User: The target is a head decoration protein from Candidatus Lambdaproteobacteria: MAGTLGIIENTQTHKTLVADSNYGPVLIKQTITAGNYAAGQVLGRLTASGKLTAYDALAANGSELPVAILLQDADASIADQSALVGFAGVYVELNMIGLSAAGKLDLEARGIYFK
The starting design is a 94-residue minibinder: SELEEKMSILRIVLNLLMPPEQAEKFLRLLMSMSEEDRRKIIEAMDEVMQENGMSELLSDDDYDERSIRRILRATLRGIRRIYRRAVEAHRKSQ

Predicted starting complex, target first:
Amino acid sequence: MAGTLGIIENTQTHKTLVADSNYGPVLIKQTITAGNYAAGQVLGRLTASGKLTAYDALAANGSELPVAILLQDADASIADQSALVGFAGVYVELNMIGLSAAGKLDLEARGIYFK
Amino acid sequence: SELEEKMSILRIVLNLLMPPEQAEKFLRLLMSMSEEDRRKIIEAMDEVMQENGMSELLSDDDYDERSIRRILRATLRGIRRIYRRAVEAHRKSQ
Repeated sequence: MAGTLGIIENTQTHKTLVADSNYGPVLIKQTITAGNYAAGQVLGRLTASGKLTAYDALAANGSELPVAILLQDADASIADQSALVGFAGVYVELNMIGLSAAGKLDLEARGIYFK
Repeated sequence: SELEEKMSILRIVLNLLMPPEQAEKFLRLLMSMSEEDRRKIIEAMDEVMQENGMSELLSDDDYDERSIRRILRATLRGIRRIYRRAVEAHRKSQ
């Protein structure tokens, strides 16, 4: 298991999200809330609930700090979803959704790197 | 114009600080405001950028990663405060 690239397939296309198996990824099921998200979405954590939602740099609820990468599609627009999430690891920058230069540096400080 | 030039610089900075969707949301808010309110908000953002070293960072000074992270985080914090002011000003004008 360790050192294996995670290839997350969706429908009719393949998006490689994990770029390197020599470091991470740390993969954990997490509760996703408040939206319909595709694999590759950069996630932040709501302080009040501890659940994950889209990283939103203009927010004030905890999700203004990016903390993780969504690794499978999750439609949590009506009800929360349990989904695979990546933490420490090396990811493919071009396949991320909602990444910014500031967000990238914040993720790098947490051991989440990009190629 | 000077205002248009400042808006162009702000687009570059906002796209460094936040994902494109949020940067565009902020820019659309500014363009929906009166010229007077927009000018005040842009001047406030420019002041935040200067106070936190963001303007110097854009001129390709030699910076290490920790300094870049500090400058971006401090600038974003100030920009968030200004965003909340802009949202409130716009709401009251409706």
Where do they meet?

Model: The target offers loops around Tyr55 to Ala60, Glu64 and Gly98 to Ser100, plus a helical stretch from Ala101 to Glu108. The binder meets them with the end of helix 1, the following loop, and helices 2 and 5. All structures and effects here are computed predictions, and real binding may differ.

User: Does changing the binder's leucine 17 to tyrosine give a tighter or a looser binder?

Model: Looser, by prediction. Leu17, in helix 1, only grazes the target's Tyr55, Ala57, Ser100 and Ala102. With tyrosine, no reliable binding arrangement emerges, so the ring may not suit this spot.

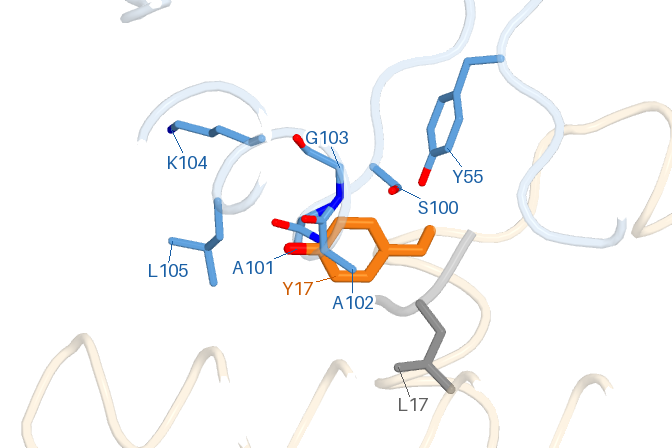
Leucine 17 (gray) to tyrosine (orange), overlaid on the parent pose, near target residues (blue) including Tyr55, Ser100 and Ala102. Throughout, dashed lines are the polar contacts of just the one model drawn; the text goes by what most predictions agree on, which may be fewer bonds.

User: Is arginine 73 to tyrosine worth synthesizing for tighter binding?

Model: Probably not; predicted binding looks unchanged. Arg73, in helix 5, forms a salt bridge with the target's Asp106, while tyrosine makes no lasting contact. That bridge seems dispensable.

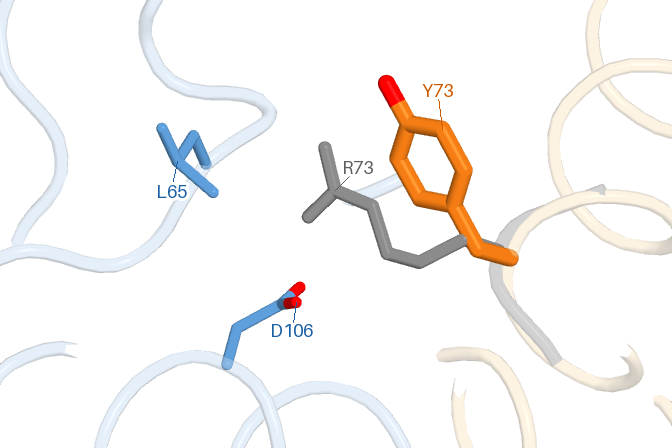
Arginine 73 to tyrosine, with target Leu65 and Asp106.

User: Does proline 19 to phenylalanine bind more tightly than the parent sequence?

Model: No, far less tightly in the prediction. Pro19, in the loop after helix 1, rests against the target's Tyr55 and Gly98. Phenylalanine, bulkier and without proline's backbone constraint, leaves the complex poorly defined.

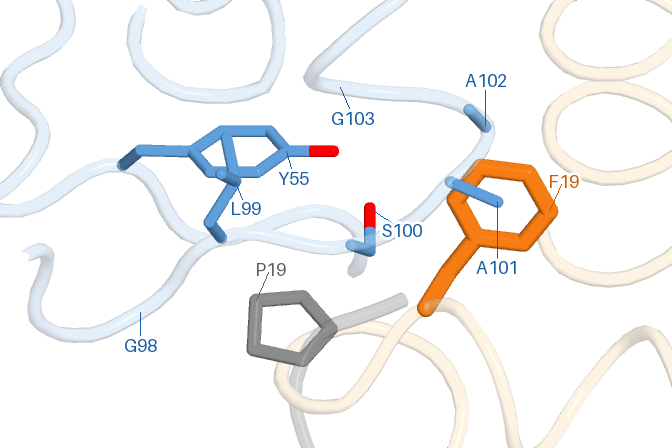
Proline 19 to phenylalanine, overlaid on the parent pose, near target Tyr55 and Gly98 to Gly103.

User: Does proline 19 to lysine make this a weaker binder?

Model: Yes, it is predicted to be much weaker, again without a dependable placement. Since aromatic and charged replacements both lose, proline's compact, rigid ring probably matters against the target's Tyr55 and Gly98.

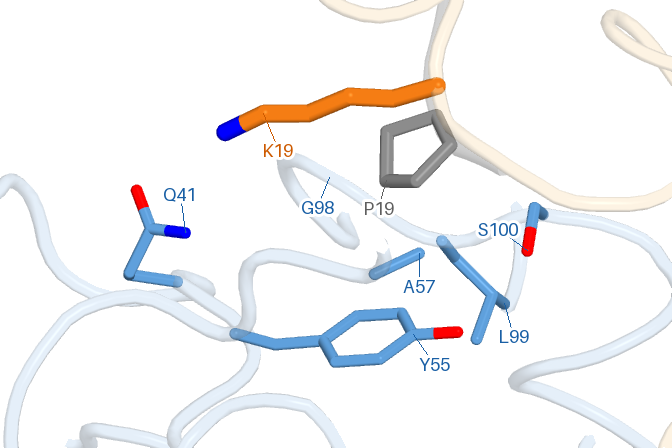
Proline 19 to lysine, with target residues including Tyr55 and Gly98.

User: What consequence does leucine 17 to lysine have?

Model: Predicted binding becomes much weaker. Leucine's light contacts give way to an uncertain docking position. A charge may be costly beside these uncharged target residues, or disturb the binder's own packing.

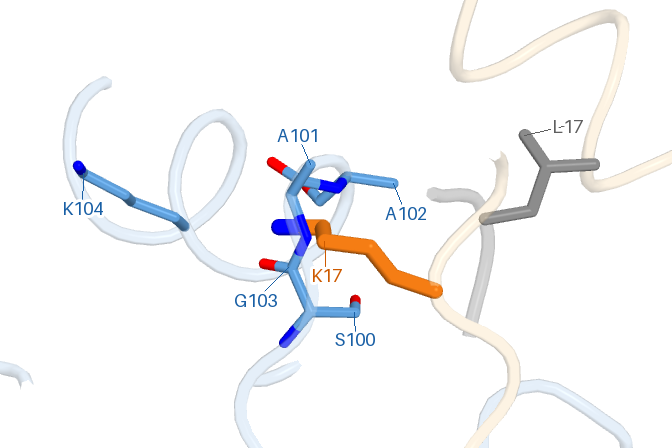
Leucine 17 to lysine, overlaid on the parent pose, near target Ser100 to Lys104.

User: Would I regret ordering lysine 25 to arginine?

Model: No, it improves predicted binding. Lys25, in helix 2, has no stable partner on the target, whereas arginine forms a salt bridge with Asp56. Its longer reach and broad guanidinium group plausibly suit that carboxylate. This variant becomes the parent sequence.

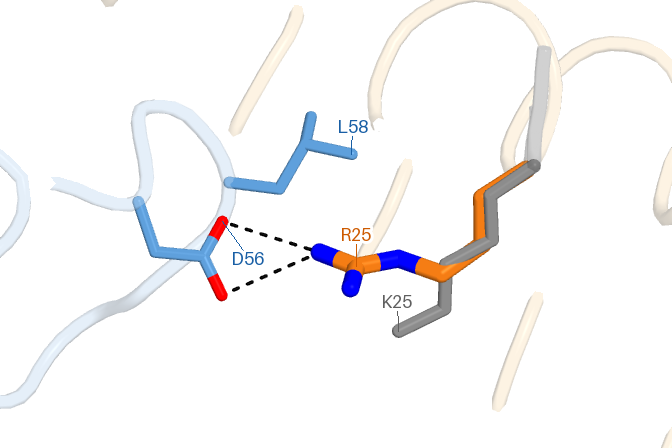
Lysine 25 to arginine, with target Asp56 and Leu58.

User: Relative to that parent, is leucine 17 to isoleucine tighter or looser?

Model: It is expected to be looser. Isoleucine brushes the same target residues as leucine, so the contacts don't explain the loss. Hydrophobicity alone appears insufficient here.

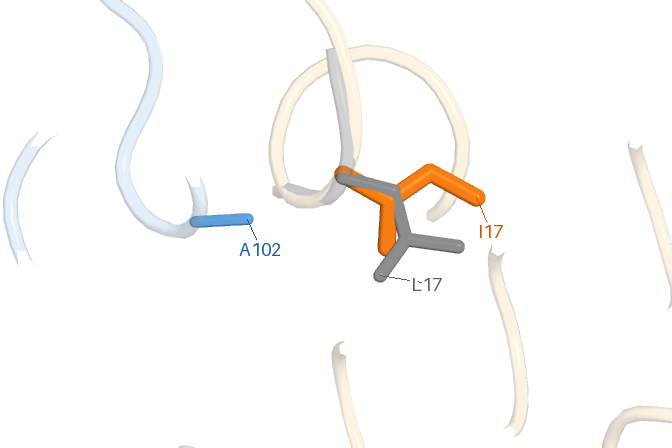
Leucine 17 to isoleucine, with target Ala102.

User: Is alanine 44 to glutamine worth making?

Model: Probably not; computed binding stays about the same. Neither side chain at this helix 3 position engages the target.

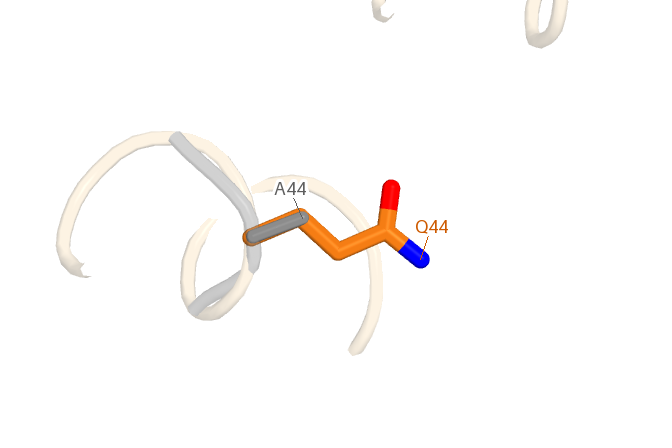
Alanine 44 to glutamine, with no target residue near enough to show.

User: Does glutamine 22 to proline bind more tightly?

Model: No, about as tightly, by prediction. Gln22, in helix 2, hydrogen-bonds to the backbone of the target's Tyr55 and Ala57 and lies against Asp56 and Leu58. Proline keeps only the packing. The binder's Arg80 gains a hydrogen bond to the backbone of target Glu64, while its Glu21 nears the like-charged Asp56. Glutamine's hydrogen bonds seem replaceable.

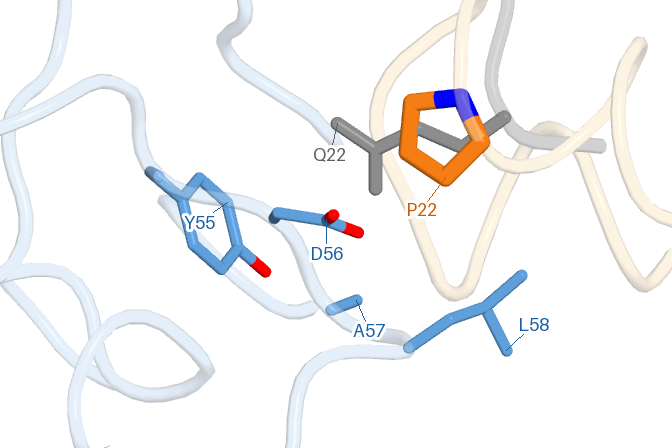
Glutamine 22 to proline, with target Tyr55 to Leu58.

User: Does glutamine in place of glutamate 65 weaken binding?

Model: Yes, it is predicted to. Glu65, in helix 5, leans on the target's Leu105 near the like-charged Glu108. Glutamine removes that apparent repulsion but hardly reaches Leu105, and the binder's Arg84 loses touch with target Ala60. The lost packing may outweigh any relief.

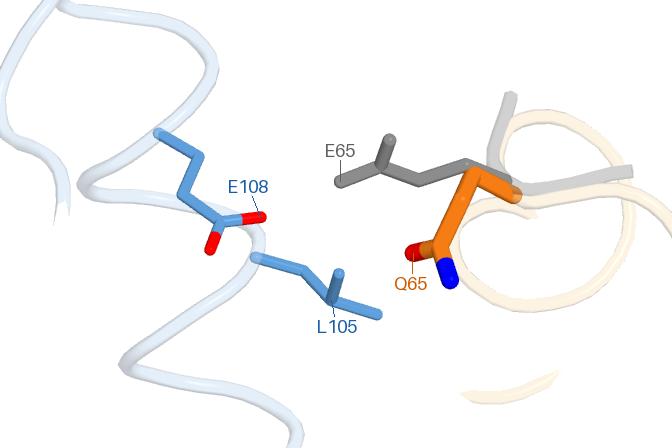
Glutamate 65 to glutamine, with target Leu105 and Glu108.

User: What does serine 59 to alanine do to binding?

Model: Essentially nothing, in the prediction. This helix 4 position makes no persistent target contact with or without the hydroxyl.

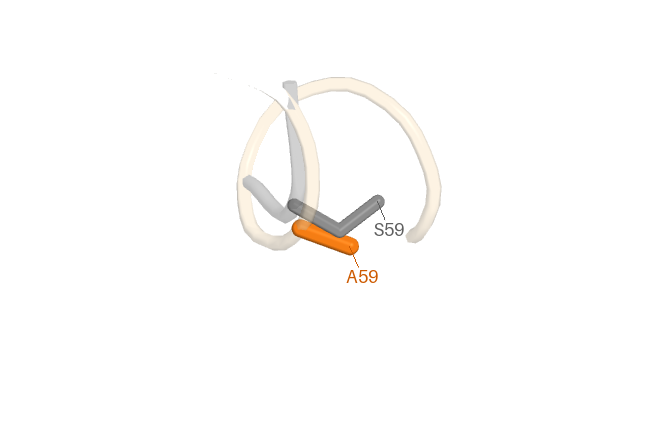
Serine 59 to alanine, with no target residue close enough to draw.

User: Is glutamine 22 to serine something I'd regret ordering?

Model: No, modelled binding improves. Serine trades glutamine's backbone hydrogen bonds for one to the target's Asp56, and still touches Leu58. The binder's Pro20 and Leu72 gain contact with target Gly98 and Ala101, respectively, while its Pro19, Arg80 and Arg84 lose some packing. A short hydrogen-bond donor seems to suit Asp56, offering something proline cannot. The parent sequence now carries Ser22 and Arg25.

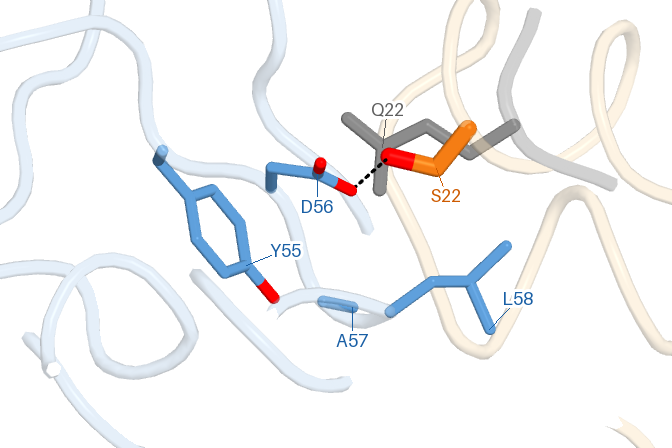
Glutamine 22 to serine, with target Tyr55 to Leu58.

User: Is arginine 69 to alanine a tighter or a looser binder?

Model: Tighter, as computed. Both residues, in helix 5, sit against the target's Leu105, though the binder's Glu65 now loses its contact there. No new contact explains the gain; perhaps a small, helix-favoring methyl group suits leucine better than a long, charged chain. Ala69 joins the parent sequence.

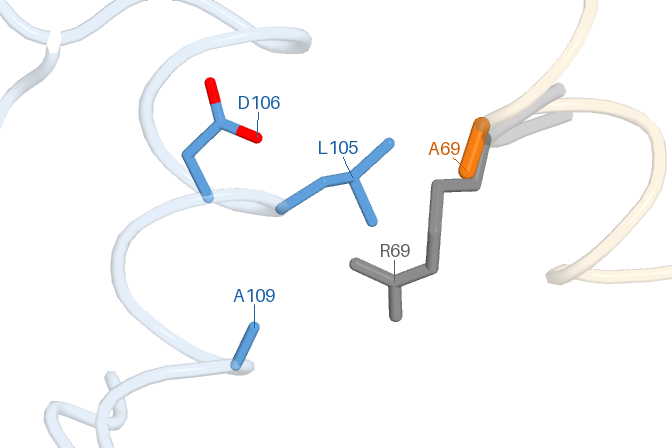
Arginine 69 to alanine, with target Leu105, Asp106 and Ala109.

User: Is leucine 17 to phenylalanine worth synthesizing?

Model: No, it is predicted to bind far worse. The same faint target contacts remain and don't account for the drop. With tyrosine, lysine and isoleucine also losing, leucine's particular shape may support the binder's local structure.

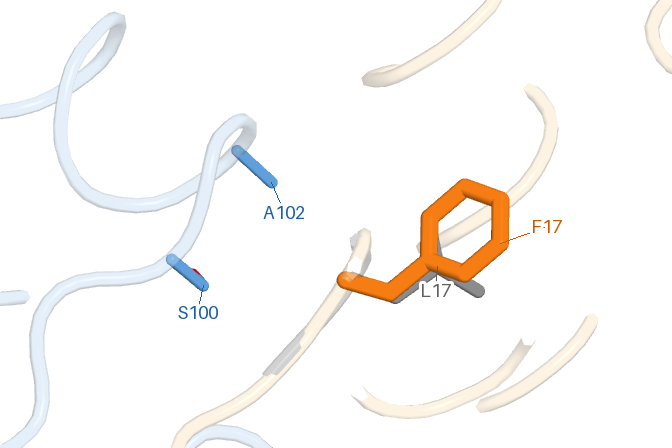
Leucine 17 to phenylalanine, with target Ser100 and Ala102.

User: Does leucine 72 to lysine bind more tightly?

Model: No, much less tightly by prediction. Leu72, in helix 5, nestles against the target's Ala101 and Ala102, while lysine only skims Ala101 and Leu105. This nonpolar patch probably offers nothing to offset burying a charge.

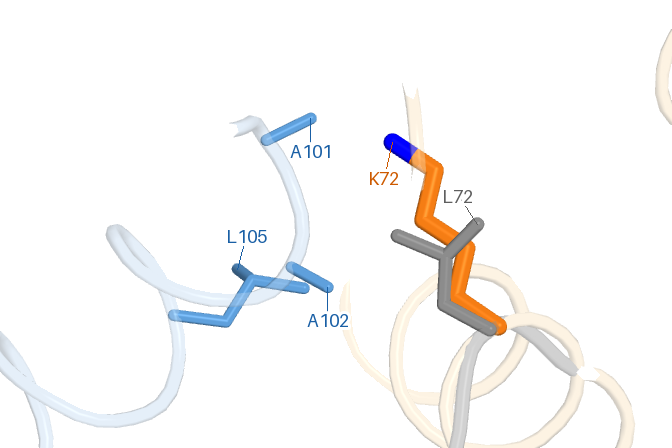
Leucine 72 to lysine, with target Ala101, Ala102 and Leu105.

User: Does leucine 76 to alanine make a weaker binder?

Model: Yes, a far weaker one in the prediction. Leu76, also in helix 5, just reaches the target's Ala57. Alanine loses that contact, and the binder's Arg80 loses its hydrogen bond to the backbone of target Glu64. Leucine's bulk may help hold the surrounding interface in shape.

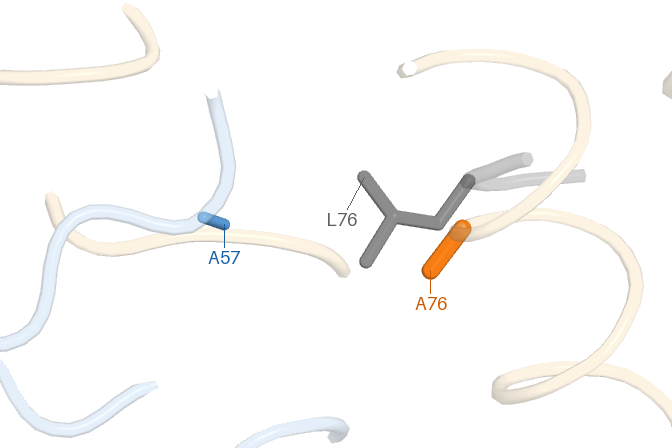
Leucine 76 to alanine, with target Ala57.

User: Which design is best overall?

Model: The one carrying the Ser22, Arg25 and Ala69 substitutions has a confidently modelled interface and is predicted to bind far better than the start: SELEEKMSILRIVLNLLMPPESAERFLRLLMSMSEEDRRKIIEAMDEVMQENGMSELLSDDDYDERSIARILRATLRGIRRIYRRAVEAHRKSQ

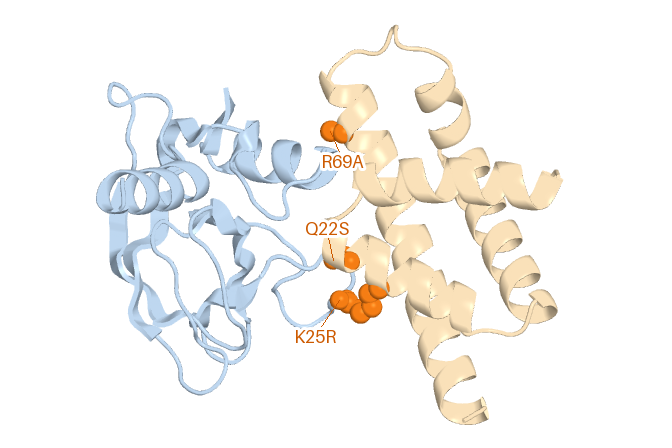
The final complex, with the target pale blue, the binder pale orange and the substituted side chains as orange spheres.

User: What does this target want from a binder?

Model: The predictions favor a short hydroxyl side chain at binder position 22 and arginine at 25, both engaging the target's Asp56. They also favor nonpolar partners for the target's uncharged surfaces: Pro19 against Tyr55 and Gly98, Leu72 against Ala101 and Ala102, and a small Ala69 against Leu105. Leu17 and Leu76 are best kept despite their slight contacts, as is Glu65 over glutamine.

Other modelled contacts go untested by substitution. The binder's Met18, Phe26 and Tyr83 surround target Leu58, its Leu16 makes backbone hydrogen bonds with target Ala101 and Ala102, and its Arg80 bonds to the backbone of target Ala57 and Glu64.

The predictions disfavor aromatic rings or lysine at binder positions 17 and 19, isoleucine at 17, lysine at 72 and trimming 76 to alanine, while the changes tried at 44, 59 and 73 make little difference.